The binder covers a surface of the PUA domain of Bacillus licheniformis glutamate 5-kinase 1 where strands bearing hydrophobic side chains meet a short helix, a glycine-rich loop and an acidic tail.

Target sequence: SGKITVDEGAELAITENGGSLLPAGVTAISGDFPKGAVVEVYGPNGLAGKGQTLYSAAELEEVKGKRSDEFHHEEGIE

Starting antibody Fv: VH: QVQLVQSGAEVKKPGSSVKVSCKASGYTFTGFYISWVRQAPGQGLEWMGRIDTYDGETNYAQKFQGRVTITADKSTSTAYMELSSLRSEDTAVYYCARSQRLLIVFNHFRYWGQGTTVTVSS VL: QSVLTQPPSASGTPGQRVTISCSGSSSFTEDDLINWYQQLPGTAPKLLIYDDILGARGVPDRFSGSKSGTSASLAISGLQSEDEADYYCAAWILSLGAYVFGGGIKLTVL

Predicted starting complex, target first:
């Protein structure tokens, strides 16, 4: 199954604040999965959440680590 | 910090329509879905539908298909739910609620509006 | 036919552990994630547990979630009078493209 690893800031956003997972917080992607698959999201302190990815594993590899001003997808980056 | 503030109570006659607003603040509006959930007196919660606030795409519960219209105004960070052909059974508290949509969709509601009471009476 | 079914009521006494159930039917699969909400009278629901097992911010550890197959449970240990409320399981149902709540369960603390 698909797994996305995130940094501590992204983990806290998801677990504490109900905030969005942004590309800048993604540190690793494991497995091969299509858009719409349910994936697990892990931070330094364990599982942070599960949900449907809007992007494939390959697409996430292309954007991981980018700051919001470097991510040109129109969704939520304004 | 995150707030969802809904419009005030409404009293409506059968056969009319109601439009409830949900104004968002404290976050980037287009980064999230807004859902509408209602609860009739003494009854359980019913999810009515949601809108992707970025592109306007909607999902509606089958029960409300054809009667509900959910919209969003990016310029005012406000979502709306309009329910038409009202009946007494539509008397309920209507809530808006937010869920995350950016890279990963998390389908749970941490933030809710305060609720809007709609009373349908003749 | 309800996608998520809950018994209408449950009860317990202060200090005890109570388990509140939620059963998935026809459209619910084990890949669909269960969230749990508490609702006190006259208030909006409050998220307690998300994604089957994860505790929401500010929710005491005595609330815990579990799921086995298409059945889910919310356990409340150290039951307190303030826990008297309605409890809902809910999930986005992948096959339906829709969010569904269970019918809710009224927990009485005796």
């Amino acid at each position: 199954s698909g797994k996305i690893t995130v940094d501590e800031g992204a983990e806290l956003a998801i677990t504490e604040n109900g905030g969005s997972l942004l590309p800048a917080g993604v540190t690793a992607i494991s497995g091969d999965f299509p858009k719409g698959a349910v994936v697990e999201v892990y931070g330094p302190n364990g599982l942070a959440g599960k949900g449907q990815t809007l992007y494939s594993a390959a697409e996430l590899e292309e954007v991981k680590g980018k700051r919001s001003d470097e991510f040109h997808h129109e969704e939520g980056i304004e | 910090q995150v707030q969802l503030v809904q419009s005030g109570a409404e009293v409506k006659k059968p056969g009319s329509s109601v439009k409830v607003s949900c104004k968002a603040s404290g976050y980037t509006f287009t980064g999230f879905y807004i859902s509408w959930v209602r609860q009739a007196p003494g009854q359980g919660l019913e999810w009515m539908g949601r809108i992707d606030t970025y592109d306007g795409e909607t999902n509606y519960a089958q029960k409300f298909q054809g009667r509900v219209t959910i919209t969003a105004d990016k310029s005012t960070s406000t979502a709306y739910m309009e329910l038409s052909s009202l009946r007494s059974e539509d008397t309920a508290v209507y809530y808006c609620a937010r869920s995350q949509r950016l890279l990963i969709v998390f389908n749970h509601f941490r933030y809710w509006g305060q609720g809007t009471t709609v009373t349908v009476s003749s | 036919q309800s996608v998520l079914t809950q018994p209408p009521s449950a009860s317990g006494t202060p200090g005890q552990r109570v388990t509140i159930s939620c059963s998935g039917s026809s459209s619910f699969t084990e890949d669909d994630l269960i969230n749990w909400y508490q609702q006190l009278p006259g208030t909006a629901p409050k998220l307690l547990i998300y994604d089957d097992i994860l505790g929401a911010r500010g929710v005491p550890d005595r609330f815990s979630g579990s799921k086995s197959g298409t059945s889910a449970s919310l356990a409340i240990s150290g039951l307190q009078s303030e826990d008297e409320a309605d409890y809902y399981c809910a999930a986005w149902i992948l096959s339906l493209g829709a969010y569904v709540f269970g019918g809710g369960i009224k927990l009485t603390v005796l």

Numbering runs sequentially along each chain. Binder residues carry VH or VL, and the others belong to the target. All structures and outcomes here are computed, and none has been checked by experiment.

In the starting model, CDR-H3 lays VH L103, I104, V105 and F106 along the target strands, while CDR-L2 sits against target L47 to K50.

## Variant 1

The likely effect of VH V105S with VH R110Y, both in CDR-H3, is that predicted binding stays about the same. VH S105 keeps the backbone hydrogen bond to target Q52 but gives up valine's contact with target L54. VH Y110 bonds to the T15 backbone and rests on G18, which arginine only grazed. Loss and gain may cancel, and neither swap is kept.

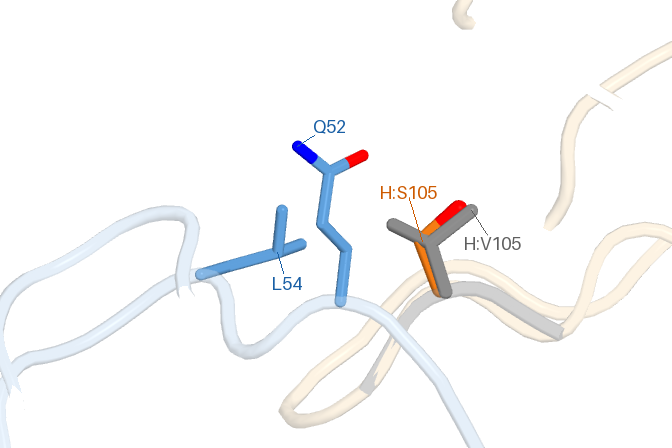
VH V105S beside target Q52 and L54, with the old side chain gray, the new one orange and target residues blue. The close-ups each come from a single predicted structure, whose polar contacts are dashed; the text follows the consensus of the predictions, so the two can differ.

## Variant 2

What VH Q100M and VH I104Q do to modelled binding is weaken it greatly. Beforehand, VH Q100 touches G19 and VH I104 sits against I4, G51 and T53. Afterwards, the binder cannot be placed reliably. A polar amide at a largely hydrophobic site is a plausible cause, but the two CDR-H3 swaps are not separated. Both are dropped.

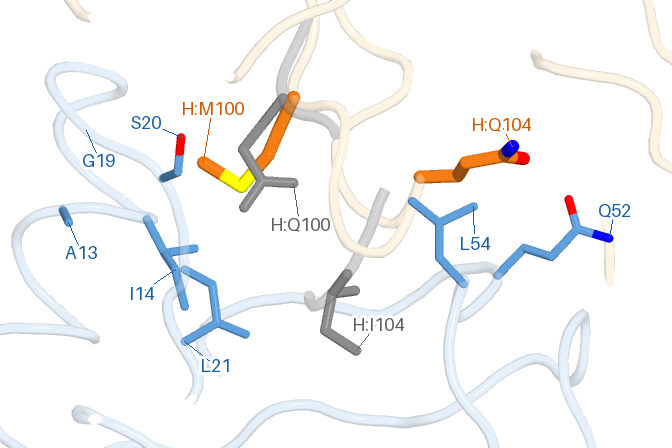
VH I104Q and Q100M near target I14, G19, L21 and Q52, with the old binder laid onto the new pose.

## Variant 3

If VH F32Q with VH Y111T is tested, it is predicted to come out ahead of the starting design. In CDR-H1, VH Q32 loses the ring's contact with G19. In CDR-H3, VH T111 hydrogen-bonds to N17, whose backbone the tyrosine held. VH R98 also gains a bond to N17, so a better polar fit there may contribute. Both swaps carry forward.

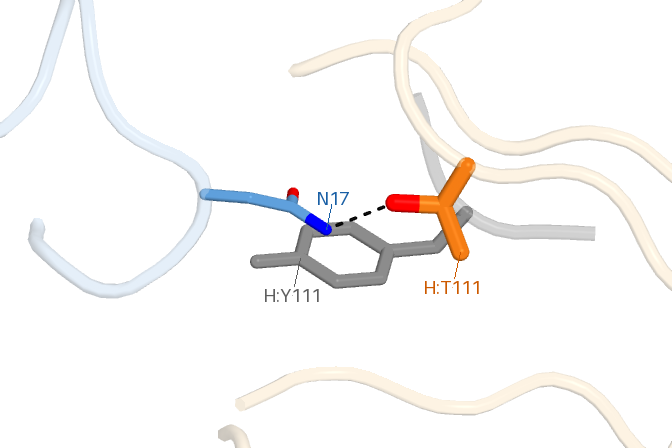
VH Y111T beside target N17.

## Variant 4

The expected effect of VH Q100H, R101K and T111Y is that binding gets neither stronger nor weaker. VH H100 bonds to the backbone of G18 instead of A13, and VH K101 exchanges a bond to E75 for one to S20. VH Y111 loses threonine's bond to N17. These polar contacts seem to trade about evenly, and nothing is kept.

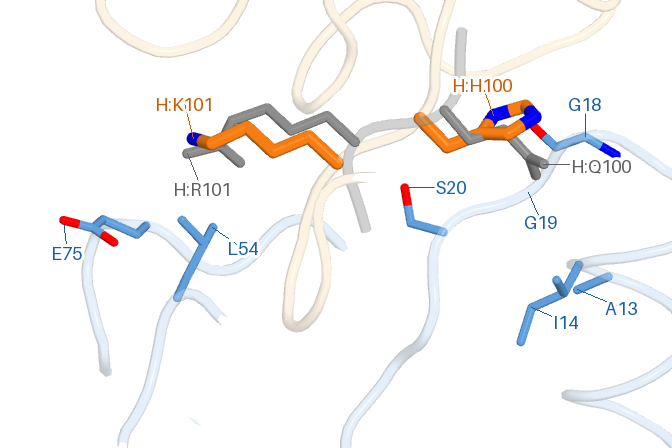
VH R101K and Q100H among target A13, G18, S20, L54 and E75.

## Variant 5

What VH T28N and VL I53W do to predicted binding is leave it much as it is. VL W53 in CDR-L2 leans on target L47, which isoleucine hardly reached, while VH N28 in CDR-H1 lets go of E78. The larger hydrophobic side chain brings no net benefit in this pairing, so both swaps are set aside.

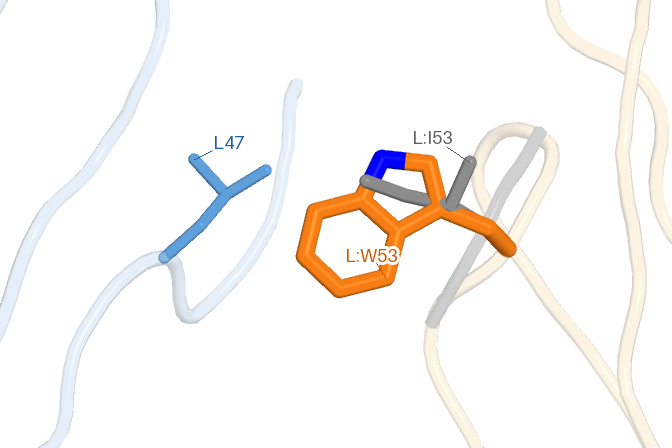
VL I53W beside target L47.

## Variant 6

If VH Q100H and R101K are tested with VL D31L and I53E, the variant is expected to come out slightly ahead of the best design so far. VL E53 contacts target L47 and forms a salt bridge with K50, as VL D52 now does too. VH H100 moves from A13 to G18 and G19, VH K101 loses the bond to E75, and VL L31 in CDR-L1 only brushes V38, as aspartate did. Acidic groups around the target lysine may explain the edge, though no swap is isolated. All four carry forward.

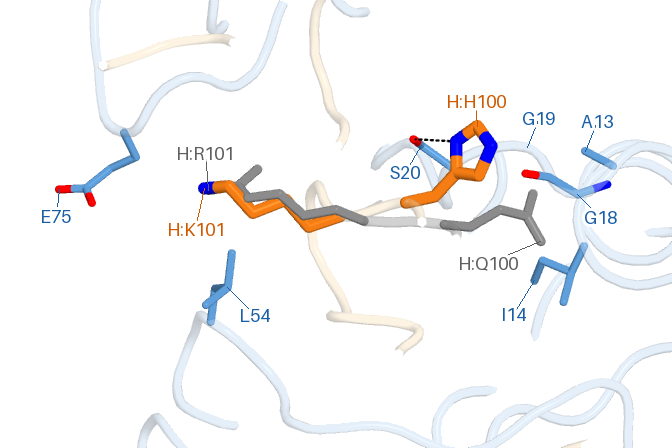
VH Q100H and R101K near target A13, G18, G19, L54 and E75.

## Variant 7

The likely effect of VH H100T with VH L102W is little change in computed binding. Where leucine touched L22 and I77, VH W102 spreads over V6, L21, L22 and V26 and bonds to the L21 backbone. The smaller VH T100 abandons G18 and G19, perhaps offsetting that gain. Neither swap stays.

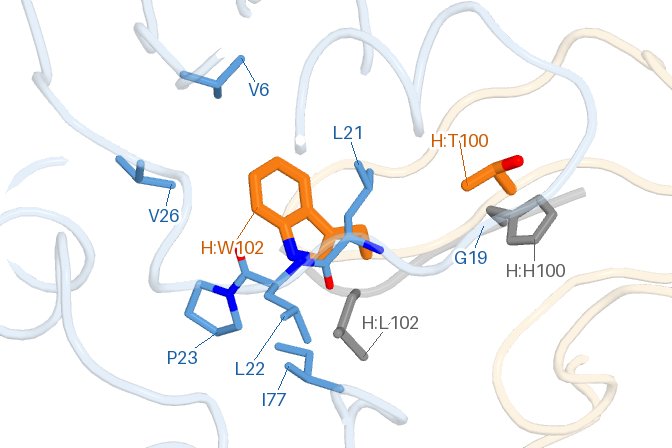
VH L102W and H100T among target V6, G19, L21, L22, V26 and I77.

## Variant 8

What VL D51W does to predicted binding is weaken it severely. This CDR-L2 aspartate fits against G49 and K50 and hydrogen-bonds to the K50 backbone. With tryptophan, no dependable arrangement of the complex emerges. The bulky ring probably cannot fit where a small acidic side chain lies close to the strand. VL D51 stays.

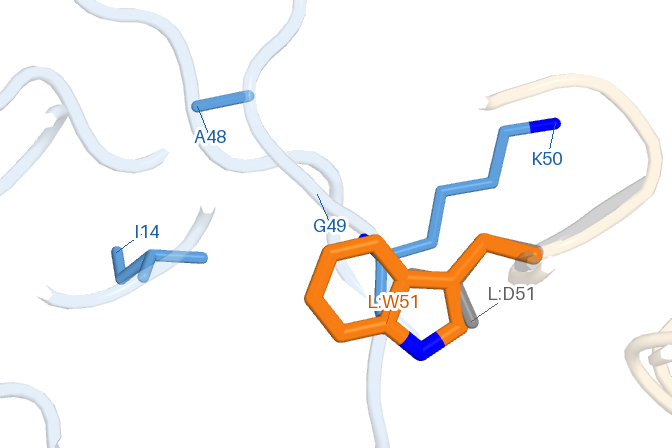
VL D51W beside target I14, A48, G49 and K50.

## Variant 9

If VH T111Y is tested alone, the prediction puts it level with the best design so far. VH T111 has no stable contact in this background, whereas tyrosine lies against N17 and bonds to its backbone. The added contacts bring no clear gain, and the swap is not kept.

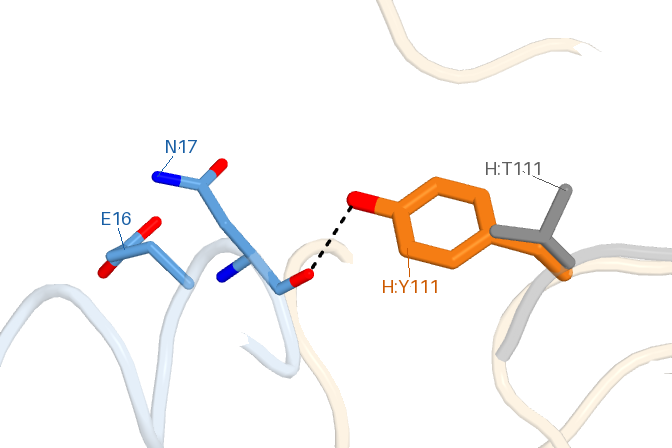
VH T111Y beside target E16 and N17.

## Variant 10

The expected effect of VL R57A is that binding holds about steady. Alanine removes this CDR-L2 arginine's salt bridge and packing with E16. That pair apparently contributes little, as is common for charges exposed to water. With no improvement, the arginine remains.

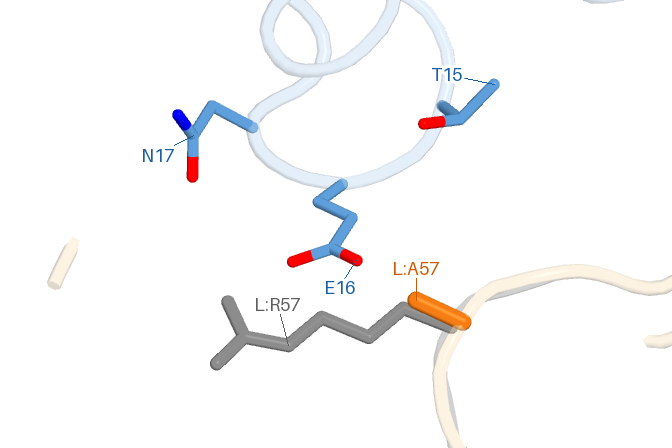
VL R57A near target T15, E16 and N17.

## Variant 11

What VL L94I does to modelled binding is strengthen it slightly. Leucine and isoleucine at this CDR-L3 position both rest against Q52, so the contacts do not explain the difference. The swap carries forward.

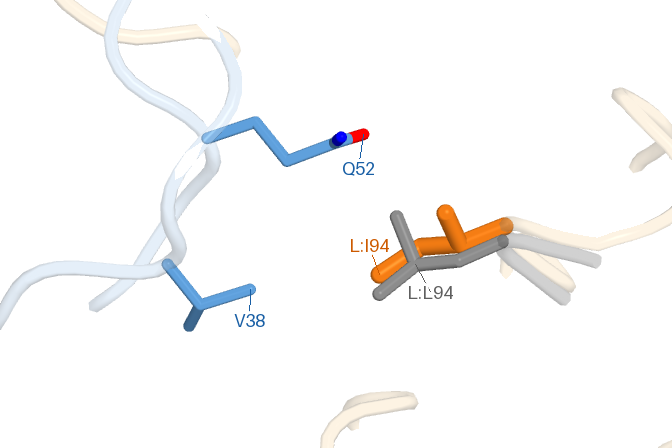
VL L94I beside target V38 and Q52.

## Variant 12

If VH V105L with VL L54I is tested, it is predicted to fall behind the best design so far. VH L105 keeps valine's contacts with target Q52 and L54. VL I54 stays on target L47 while shifting from A48 to G49. Elsewhere, VH H100 loses its bond to G18 and VH L102 leaves L22, which suggests that the altered shapes disturb the seating of CDR-H3. Either swap could be responsible, and both are dropped.

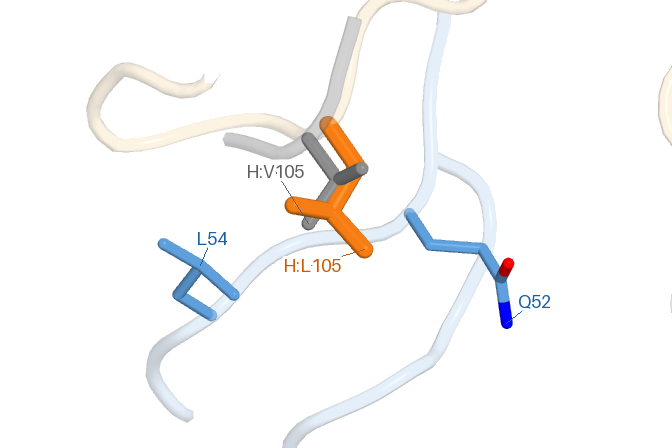
VH V105L beside target Q52 and L54.

## Variant 13

The likely effect of VH H100R, VH V105E and VL E53I is that predicted binding barely moves. VH R100 keeps histidine's contacts and adds S20, and VH E105 preserves those of valine. VL I53 gives up the salt bridge to K50, which is therefore either modest in value or compensated here. None is kept.

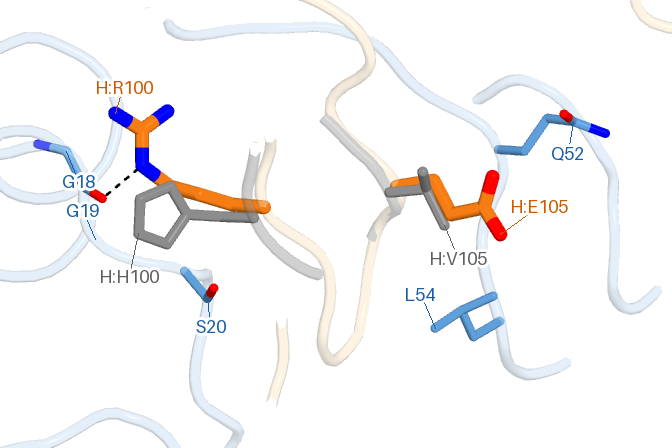
VH H100R and V105E near target G18, G19, S20, Q52 and L54.

## Variant 14

What VH Q32H, N107H and T111Y do to computed binding is strengthen it. None of the old side chains holds a stable contact. Now VH H32 hydrogen-bonds to S20, VH H107 in CDR-H3 bonds to Q52, and VH Y111 bonds to the E16 and G18 backbones, although VH H100 leaves G18 and G19. Tyrosine alone was neutral in variant 9, so the histidines, or the combination, probably supply the gain. All three are kept.

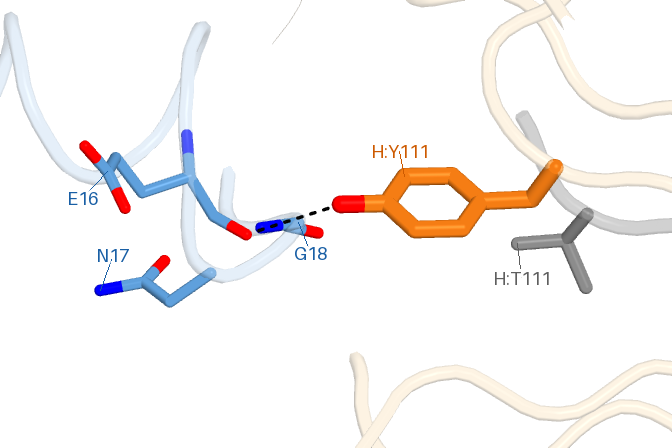
VH T111Y beside target E16, N17 and G18.

## The resulting design

Variant 14 is the best overall and is predicted to bind far better than the start. It carries VH F32H, Q100H, R101K and N107H, with VL D31L, I53E and L94I.

Final sequences: VH: QVQLVQSGAEVKKPGSSVKVSCKASGYTFTGHYISWVRQAPGQGLEWMGRIDTYDGETNYAQKFQGRVTITADKSTSTAYMELSSLRSEDTAVYYCARSHKLLIVFHHFRYWGQGTTVTVSS VL: QSVLTQPPSASGTPGQRVTISCSGSSSFTELDLINWYQQLPGTAPKLLIYDDELGARGVPDRFSGSKSGTSASLAISGLQSEDEADYYCAAWIISLGAYVFGGGIKLTVL

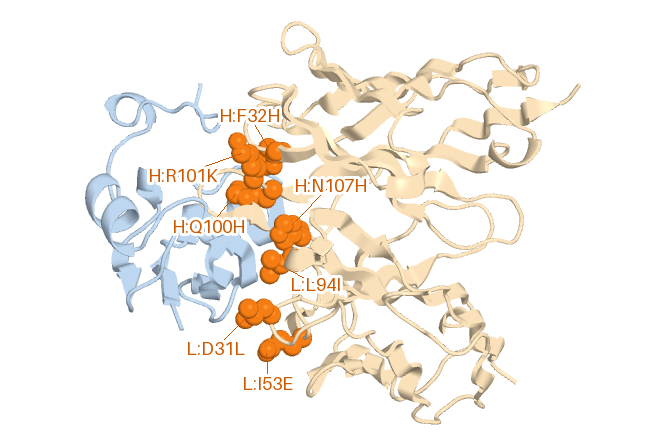
The whole final complex, with the target pale blue, the binder pale orange and side chains that differ from the start as orange spheres.

## What this target wants

The predictions favor a hydrophobic CDR-H3 core: VH L103 on target L21 to P23 and Y55, VH I104 on I4, V39 and V41, and VH F106 on I14 and V41. Backbone bonds from VH L103 and V105 to target L54 and Q52 align the loop. The Q52 bond survives every side chain tried at VH 105, though no such variant beats its valine parent.

Around that core, they favor hydrogen-bonding rings at VH 32, 107 and 111, taken together, and give isoleucine a slight edge at VL 94. Facing target K50, they favor a small aspartate at VL 51, with weaker support for another acid at VL 53.

The changes to avoid are a bulky ring at VL 51, a polar VH 104 paired with methionine at VH 100, and VH V105L paired with VL L54I. Extra contacts at the rim do not by themselves ensure stronger predicted binding.